The starting design is an antibody Fv set against a largely helical face of TsaE, a tRNA threonylcarbamoyladenosine biosynthesis protein from Campylobacterota.

Target: MKIVADAQGLGSVIEKILERFPKEGIILLQGDLASGKTTLVKAFVKALGIEEGATSPTFMVQQCYGDRVCHYDIYNEGTKKFVESGLLEELERPGYHFIEWADEDLKEILEHYGFDYLTIEIVPKEGKREYRLHYEA

Starting design: VH: EVQLVQSGAEVKKPGASVKVSCKASGYTFKKFHIHWVRQAPGQGLEWIGGIILIIDAQIYRRKFQGRVTMTADTSTSTVYMELSSLRSEDTAVYYCARFERVKLDYWGQGTLVTVSS VL: DVQVTQSPSSLSASVGDRVTITCRSSQSLRVREGIYGLSWYLHKPGKAPQLLIYEASNRFSGVPDRFSGSGSGTDFTLTISSLQPEDFATYYCMQARFGSATFGQGTKVEIK

The predicted pose of the binder on its target:
């Protein structure tokens, strides 16, 4: 599925995330540097009415908004360090988990441990962004 | 047919190290994980840790952190577990097992490691 | 760490008996909706452990249908509907959450 939106029009993307995961889920964000991955996470947090700012995480790559949304940026550390730091255990926490820079190895690991996830690829499109939602089983 | 074949029994003195091998066959080696479990005489099964082969990452039980190292040689489809600073309580049968979807489905035959002075 | 406790520690039974073994976890073993990180193993002296049940209730390939698993959350049960001579062994549950795995202490099933 593809959705073209600017930063103000992310509501339709957020609605699709909530349709797939009404209560909790894992969202993998893919796209080049400055593609809007973090902007989507912040828009999602706002759409849920979460007013808490990011808390100091136990893990350097993790930021959480209250008890409902956690955001992970593994650009520098990669999947190997994500696993070795014990962050797979954090994915058991209730709520939504957004992982930026997730690779194919992380997808295979999530599948091995029986987790569902939604991949959103973000691509530039004529002053806006195209959000490509991959509903993988 | 999936098989895990381990190296033979070892006798070690306290303070030494032991390296046990586990050769896998009958499946795509990198697509699964290998975990290690031991059983000391008169005791139950104890999980030691595992290796995630596709990223060469290791997860160790906290009590073994700093004493255990797990490695792999993908060209021979072999996993190794090295346990250092051996003590008498490390005397056990050590098993490798294939991990997939929160289960240990296929097991090696076991390797007896005896630590005695 | 997640702890798992089996009950009983041992039992004596006869061929044909129905045997029930319980496993209780210190926290929920839910991986996701309807999927639990709990498995059951059979272990005989001198042999490698054998997987019986995974995801709390799924029989592994080749396991006889007299073995069944049930439970959810923190409480799980292995049932052997009619004990056979080859079933005298020690049984273990194992929890497997991300980053760790833990075996119960075992339940020895002995011939009466």
């Amino acid at each position: 599925m593809k959705i073209v939106a600017d930063a103000q029009g992310l509501g339709s993307v957020i609605e699709k995330i909530l349709e797939r995961f009404p209560k909790e889920g894992i969202i993998l964000l893919q796209g080049d540097l400055a593609s809007g991955k973090t902007t989507l996470v912040k828009a999602f947090v706002k759409a849920l009415g979460i007013e808490e700012g990011a808390t100091s995480p136990t893990f350097m790559v993790q930021q959480c908004y209250g008890d409902r949304v956690c955001h992970y940026d593994i650009y520098n550390e990669g999947t190997k360090k994500f696993v070795e730091s014990g962050l797979l255990e954090e994915l058991e926490r209730p709520g939504y988990h957004f992982i930026e820079w997730a690779d194919e190895d992380l997808k295979e690991i999530l599948e091995h441990y029986g987790f569902d996830y939604l991949t959103i690829e973000i691509v530039p499109k004529e002053g806006k962004r195209e959000y490509r939602l991959h509903y993988e089983a | 047919e999936v098989q895990l074949v381990q190296s033979g029994a070892e006798v070690k003195k306290p303070g030494a190290s032991v390296k046990v091998s586990c050769k896998a066959s009958g499946y795509t080696f990198k697509k699964f994980h290998i975990h290690w479990v031991r059983q000391a005489p008169g005791q139950g099964l104890e999980w030691i840790g595992g290796i995630i082969l596709i990223i060469d990452a290791q997860i160790y039980r906290r009590k073994f952190q700093g004493r255990v190292t797990m490695t792999a040689d993908t060209s021979t489809s072999t996993v190794y577990m090295e346990l250092s600073s051996l003590r008498s309580e490390d005397t056990a049968v050590y098993y490798c097992a294939r991990f997939e979807r929160v289960k240990l489905d296929y097991w090696g035959q076991g390797t007896l490691v005896t630590v005695s002075s | 760490d997640v702890q798992v406790t089996q009950s009983p520690s041992s039992l004596s039974a006869s061929v044909g008996d129905r045997v029930t073994i319980t496993c209780r976890s210190s926290q929920s073993l839910r991986v996701r909706e309807g999927i639990y990180g709990l498995s059951w193993y059979l272990h005989k002296p001198g042999k490698a452990p054998q997987l019986l049940i995974y995801e709390a209730s799924n029989r592994f390939s080749g396991v006889p249908d007299r073995f069944s698993g049930s439970g959810s959350g923190t409480d799980f049960t292995l049932t052997i509907s009619s004990l056979q001579p080859e079933d005298f062994a020690t049984y273990y549950c194992m929890q497997a959450r991300f980053g760790s795995a833990t075996f119960g202490q075992g339940t020895k099933v002995e011939i009466k």

All structures and outcomes here are computed, not measured, and real binding may differ. Binder residues are marked HC (heavy chain) or LC (light chain), unmarked residues are the target's, and numbering is sequential along each chain.

CDR-H2 lays HC I52, I54 and I55 across a patch including V83, D105 and I109. CDR-H1 and CDR-H3 gather around H112 and Y113. CDR-L1 follows the loop from G114 to D116, while LC F98 in CDR-L3 rests against L88, E89, E92 and F115. Each mutant is built from and compared with the reference, the best design so far.

## Mutant 1

HC A57Y with LC S100R leaves computed binding about the same. The tyrosine reaches V83 as well as E84, but HC I55 loses T79 and D105, so gains and losses may cancel. The arginine finds no lasting partner. Neither mutation is kept.

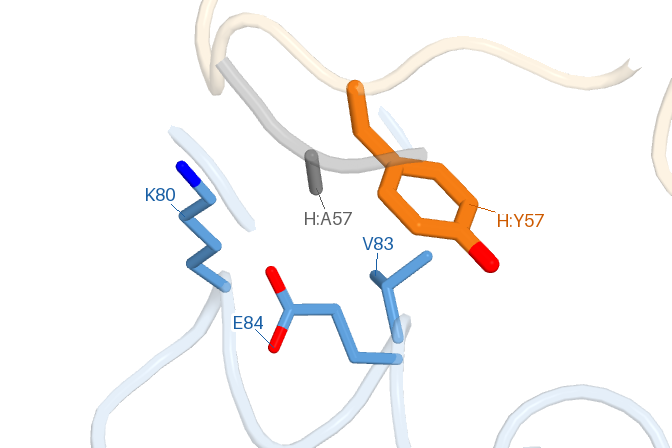
HC A57Y near K80, V83 and E84, with the old side chain gray, the new one orange and target residues blue. Only one of the repeated predictions is pictured each time, with dashes for its possible hydrogen bonds; some don't hold up in repeat predictions, and the text doesn't count them.

## Mutant 2

HC I52N is expected to reduce affinity. Isoleucine lies against I109, whereas asparagine cannot be placed reliably. A polar amide probably makes a poor partner for this hydrophobic spot.

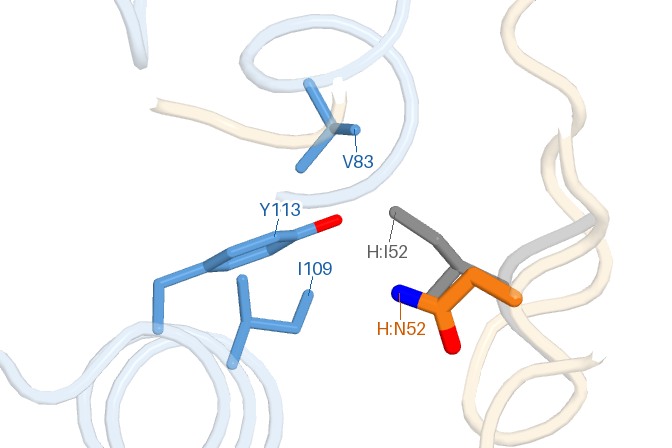
HC I52N near V83, I109 and Y113.

## Mutant 3

With LC I35K, F98G and G99F, computed binding goes up sharply. In effect, the phenylalanine moves one place along CDR-L3. LC F99 takes over contact with L88, E92 and F115, adds Y113, and hydrogen-bonds through its backbone to E92. HC H35 and HC I52 also engage Y113, while LC 35 has no stable contact before or after.

The ring plausibly fits this hydrophobic cluster better from its new position, though no mutation is tested alone. All three enter the reference.

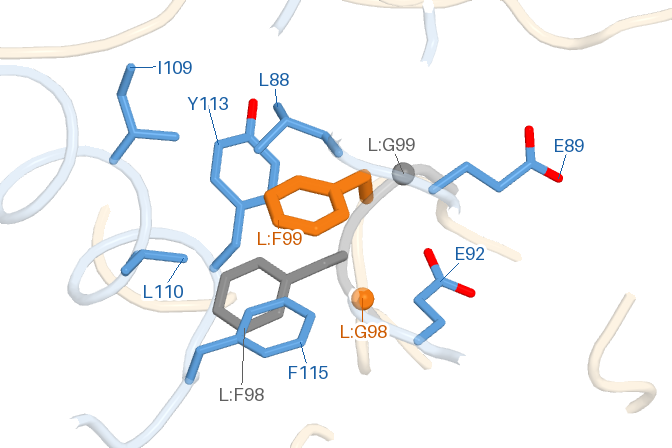
LC G99F and F98G near L88, E92, Y113 and F115, with the old binder overlaid on the new pose.

## Mutant 4

HC I54L and D56K lower computed binding. The leucine keeps D105 and adds E108, and the backbone hydrogen bond from HC 56 to K80 survives. These contacts do not explain the decline, although a lysine beside K80 may suffer charge repulsion.

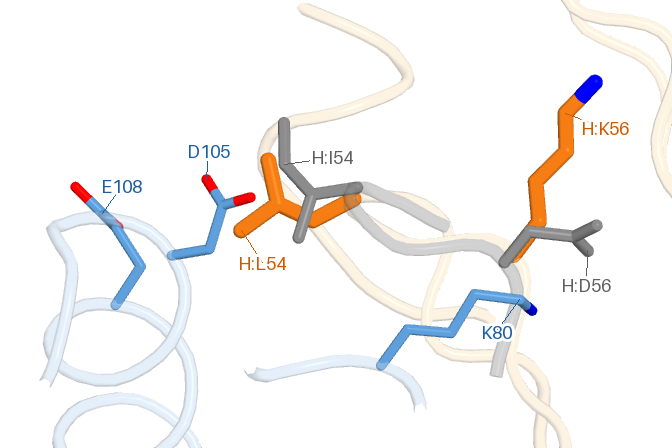
HC I54L and D56K near K80, D105 and E108.

## Mutant 5

Together, HC H33E, H35Y and I52V are expected to reduce affinity. The tyrosine preserves the hydrogen bond from HC 35 to Y113. The glutamate holds H112 and the valine holds I109, but both lose Y113. Thinner coverage of that ring may be the cost, along with lost backbone hydrogen bonds to H112 and K80.

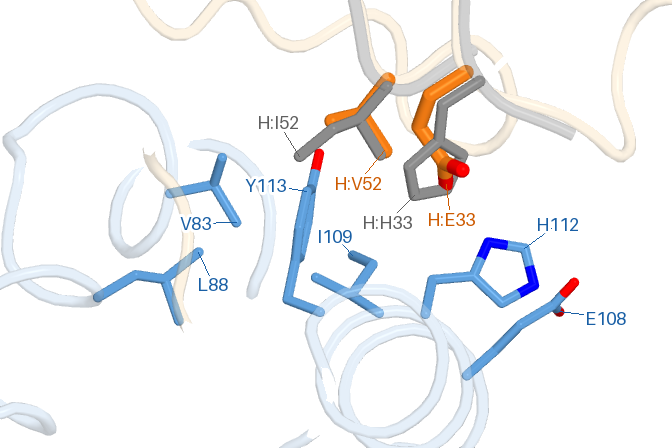
HC H33E and I52V near I109, H112 and Y113.

## Mutant 6

HC I55V alone is expected to enhance affinity. One carbon smaller, valine gives up V83 and I109 but keeps T79, K80 and D105. Next door, HC D56 gains a salt bridge with K80, which suggests that less bulk lets the loop settle into a better charge pairing. This becomes the reference.

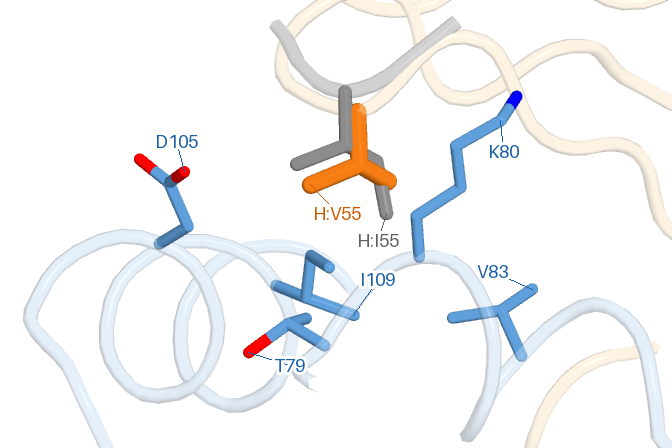
HC I55V near T79, K80, V83, D105 and I109.

## Mutant 7

Computed binding goes down steeply with HC E100Y, LC R32G and LC F99Y. HC 100 still meets H112. Glycine at LC 32 loses the arginine's salt bridge to E111 and its backbone hydrogen bond to G114. LC Y99 hydrogen-bonds to E89 but leaves E92, Y113 and F115, perhaps because its hydroxyl draws the ring out of the hydrophobic cluster. Either light-chain loss could matter.

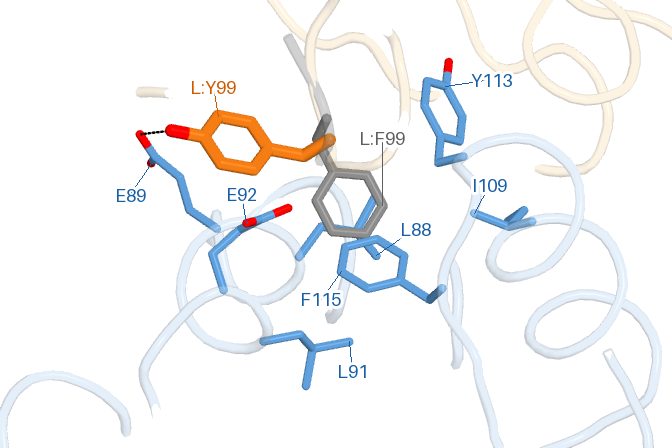
LC F99Y near L88, E89, Y113 and F115.

## Mutant 8

HC I52T, HC R101N and LC F99R are expected to reduce affinity greatly. Threonine loses I109, while asparagine retains a backbone link to H112. LC R99 stays with E89 and E92 but abandons L88, Y113 and F115. A positive charge among these glutamates seems a poor trade for aromatic packing.

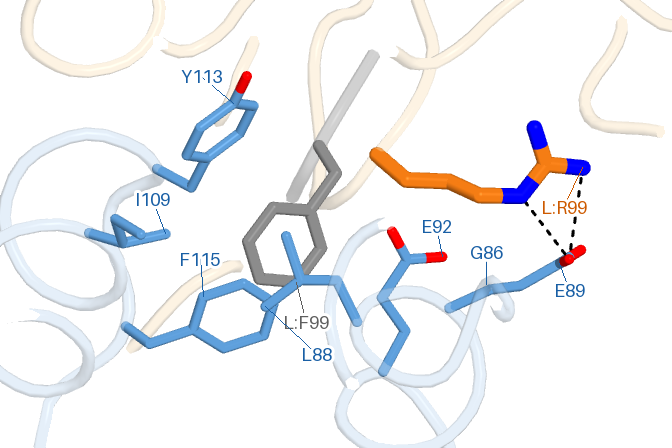
LC F99R near L88, E89, E92, Y113 and F115.

## Mutant 9

HC I52Y with HC E100N sends computed binding far down. The tyrosine exchanges I109 for V83 and hydrogen-bonds to Y113, while the asparagine only grazes H112, which the glutamate contacted. The salt bridge to K80 also disappears. The large ring may displace CDR-H2, offsetting its new hydrogen bond.

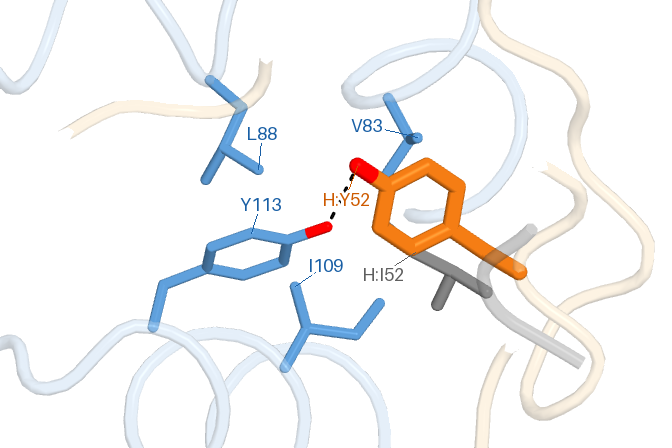
HC I52Y near V83, L88, I109 and Y113.

## Mutant 10

LC V31H and F99Y bring a large fall in computed binding. The histidine keeps G114 and adds a backbone hydrogen bond with D116, but LC Y99 again loses Y113 and F115. Seeing the same loss with different companion mutations strengthens the inference that the hydroxyl does not suit this site.

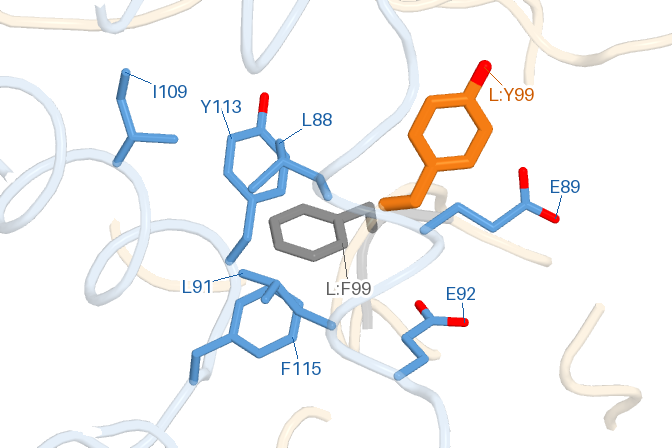
LC F99Y near L88, E92, Y113 and F115.

## Mutant 11

HC D56N, LC R32N and LC G98P are expected to reduce affinity markedly. The neutral asparagines remove the salt bridges to K80 and E111. Proline contacts L88, E92, Y113 and F115, where glycine contributed little, yet HC H35 lets go of Y113. The added packing apparently cannot repay these losses.

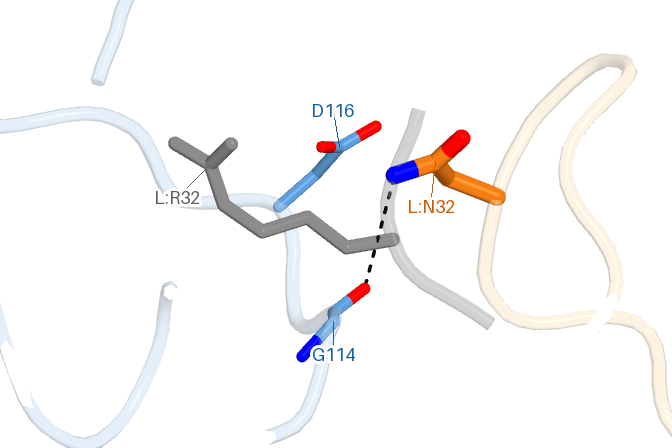
LC R32N near G114 and D116, with the old binder overlaid on the new pose.

## Mutant 12

With HC I59V, HC E100A and LC R32F, computed binding goes down. HC 59 was already marginal, and alanine scarcely reaches H112. Phenylalanine keeps the backbone hydrogen bond to G114 but cannot pair with E111 as arginine does, so bulk alone may not suffice beside this acidic stretch.

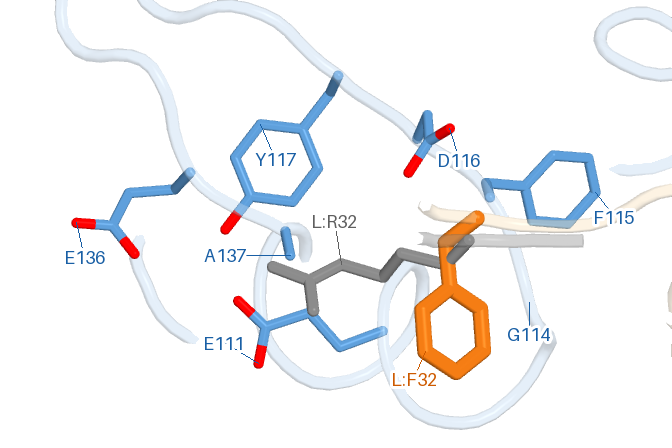
LC R32F near E111, G114, F115 and D116.

## Mutant 13

LC R32S, E33P and F99I are expected to reduce affinity. Serine loses nearly all the arginine's contacts, and proline, which has no amide hydrogen, loses the backbone hydrogen bond to D116. Isoleucine retains most of the phenylalanine's partners, including Y113 and F115, which may be why the decline is milder than in mutants with tyrosine or arginine there.

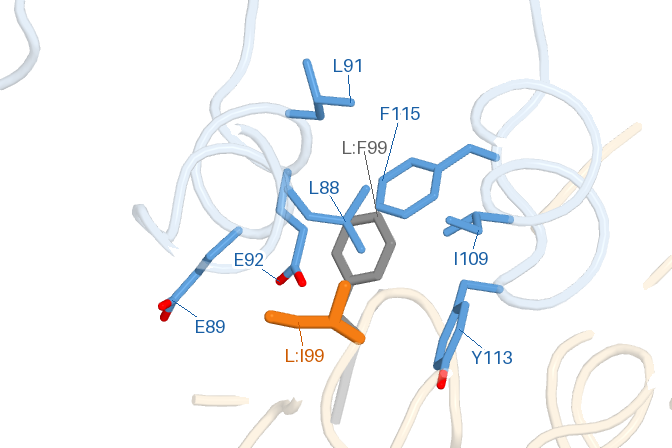
LC F99I near L88, E89, Y113 and F115.

## Mutant 14

Computed binding drops with HC D56G, LC R32W and LC G98P. Glycine gives up the bonds to K80, and tryptophan keeps G114 and D116 but not E111. Proline again joins the hydrophobic cluster, while LC F99 loses E92. As in mutant 11, extra nonpolar surface seems not to replace the polar links.

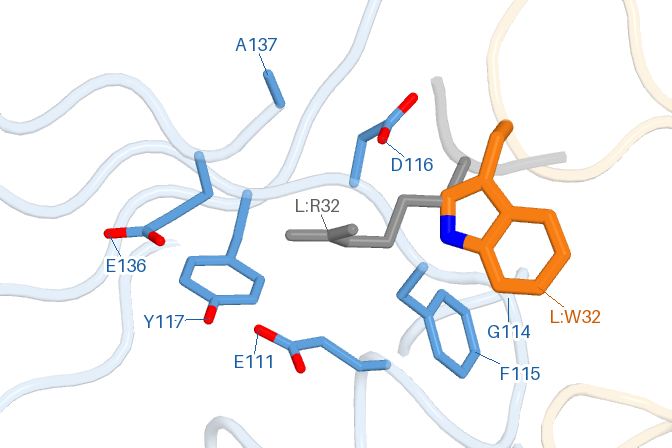
LC R32W near E111, G114, F115 and D116.

## Mutant 15

With HC V102I and LC A96L, computed binding goes up. Isoleucine keeps the valine's hold on H112 and Y113 and extends to G114. Leucine rests against Y113, which alanine hardly reached, and HC H33 regains that ring. Tighter enclosure of Y113 probably outweighs LC R32 losing its packing against E111 and its backbone bond to G114. Both mutations join the reference, with their separate shares unknown.

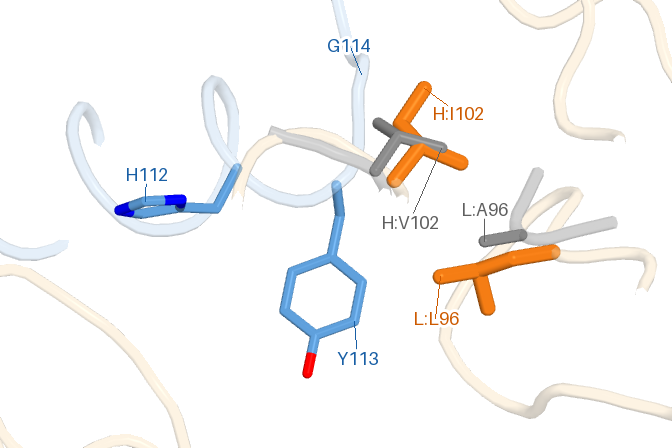
HC V102I and LC A96L near H112, Y113 and G114.

## Mutant 16

HC R101D and LC F99V are expected to reduce affinity. Aspartate loses the backbone-to-backbone hydrogen bond with H112, and HC I102 slips off G114. Valine meets the same residues as phenylalanine but probably fills the space less fully. The reference stands.

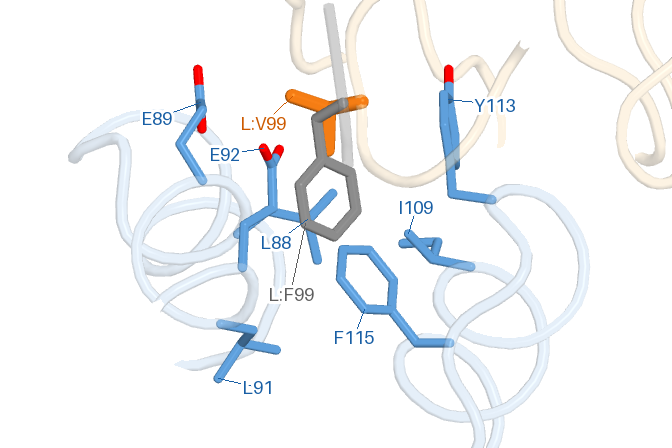
LC F99V near L88, E89, E92, Y113 and F115.

## What the predictions favor

The best design is mutant 15, whose computed binding is far above that of the start. It carries HC I55V and V102I with LC I35K, A96L, F98G and G99F.

Final design: VH: EVQLVQSGAEVKKPGASVKVSCKASGYTFKKFHIHWVRQAPGQGLEWIGGIILIVDAQIYRRKFQGRVTMTADTSTSTVYMELSSLRSEDTAVYYCARFERIKLDYWGQGTLVTVSS VL: DVQVTQSPSSLSASVGDRVTITCRSSQSLRVREGKYGLSWYLHKPGKAPQLLIYEASNRFSGVPDRFSGSGSGTDFTLTISSLQPEDFATYYCMQLRGFSATFGQGTKVEIK

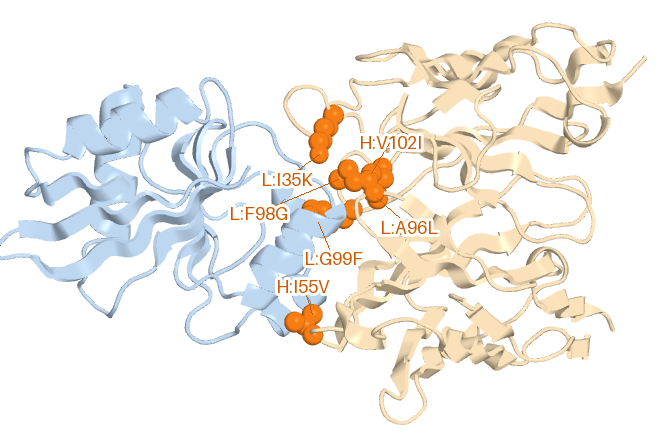
The final complex, with the target pale blue, the binder pale orange and side chains that differ from the start as orange spheres.

The predictions favor a binder that surrounds H112 and Y113. HC K31, R101 and I102 hold H112 through backbone hydrogen bonds. HC H33 and H35 meet Y113, joined by the nonpolar HC F99, HC I102 and LC L96. Phenylalanine at LC 99, beside glycine at LC 98, spans L88, Y113 and F115. CDR-H2 does best with branched aliphatic side chains, isoleucine at HC 52 and valine at HC 55, the only preferences isolated by single mutations. At the edges, complementary charges are favored: HC D56 for K80, and LC R32 for E111 or D116.

The predictions argue against polar or bulky residues at HC 52, against tyrosine, arginine or smaller aliphatics at LC 99, and against giving up either edge charge, though most of that evidence comes from combined mutations.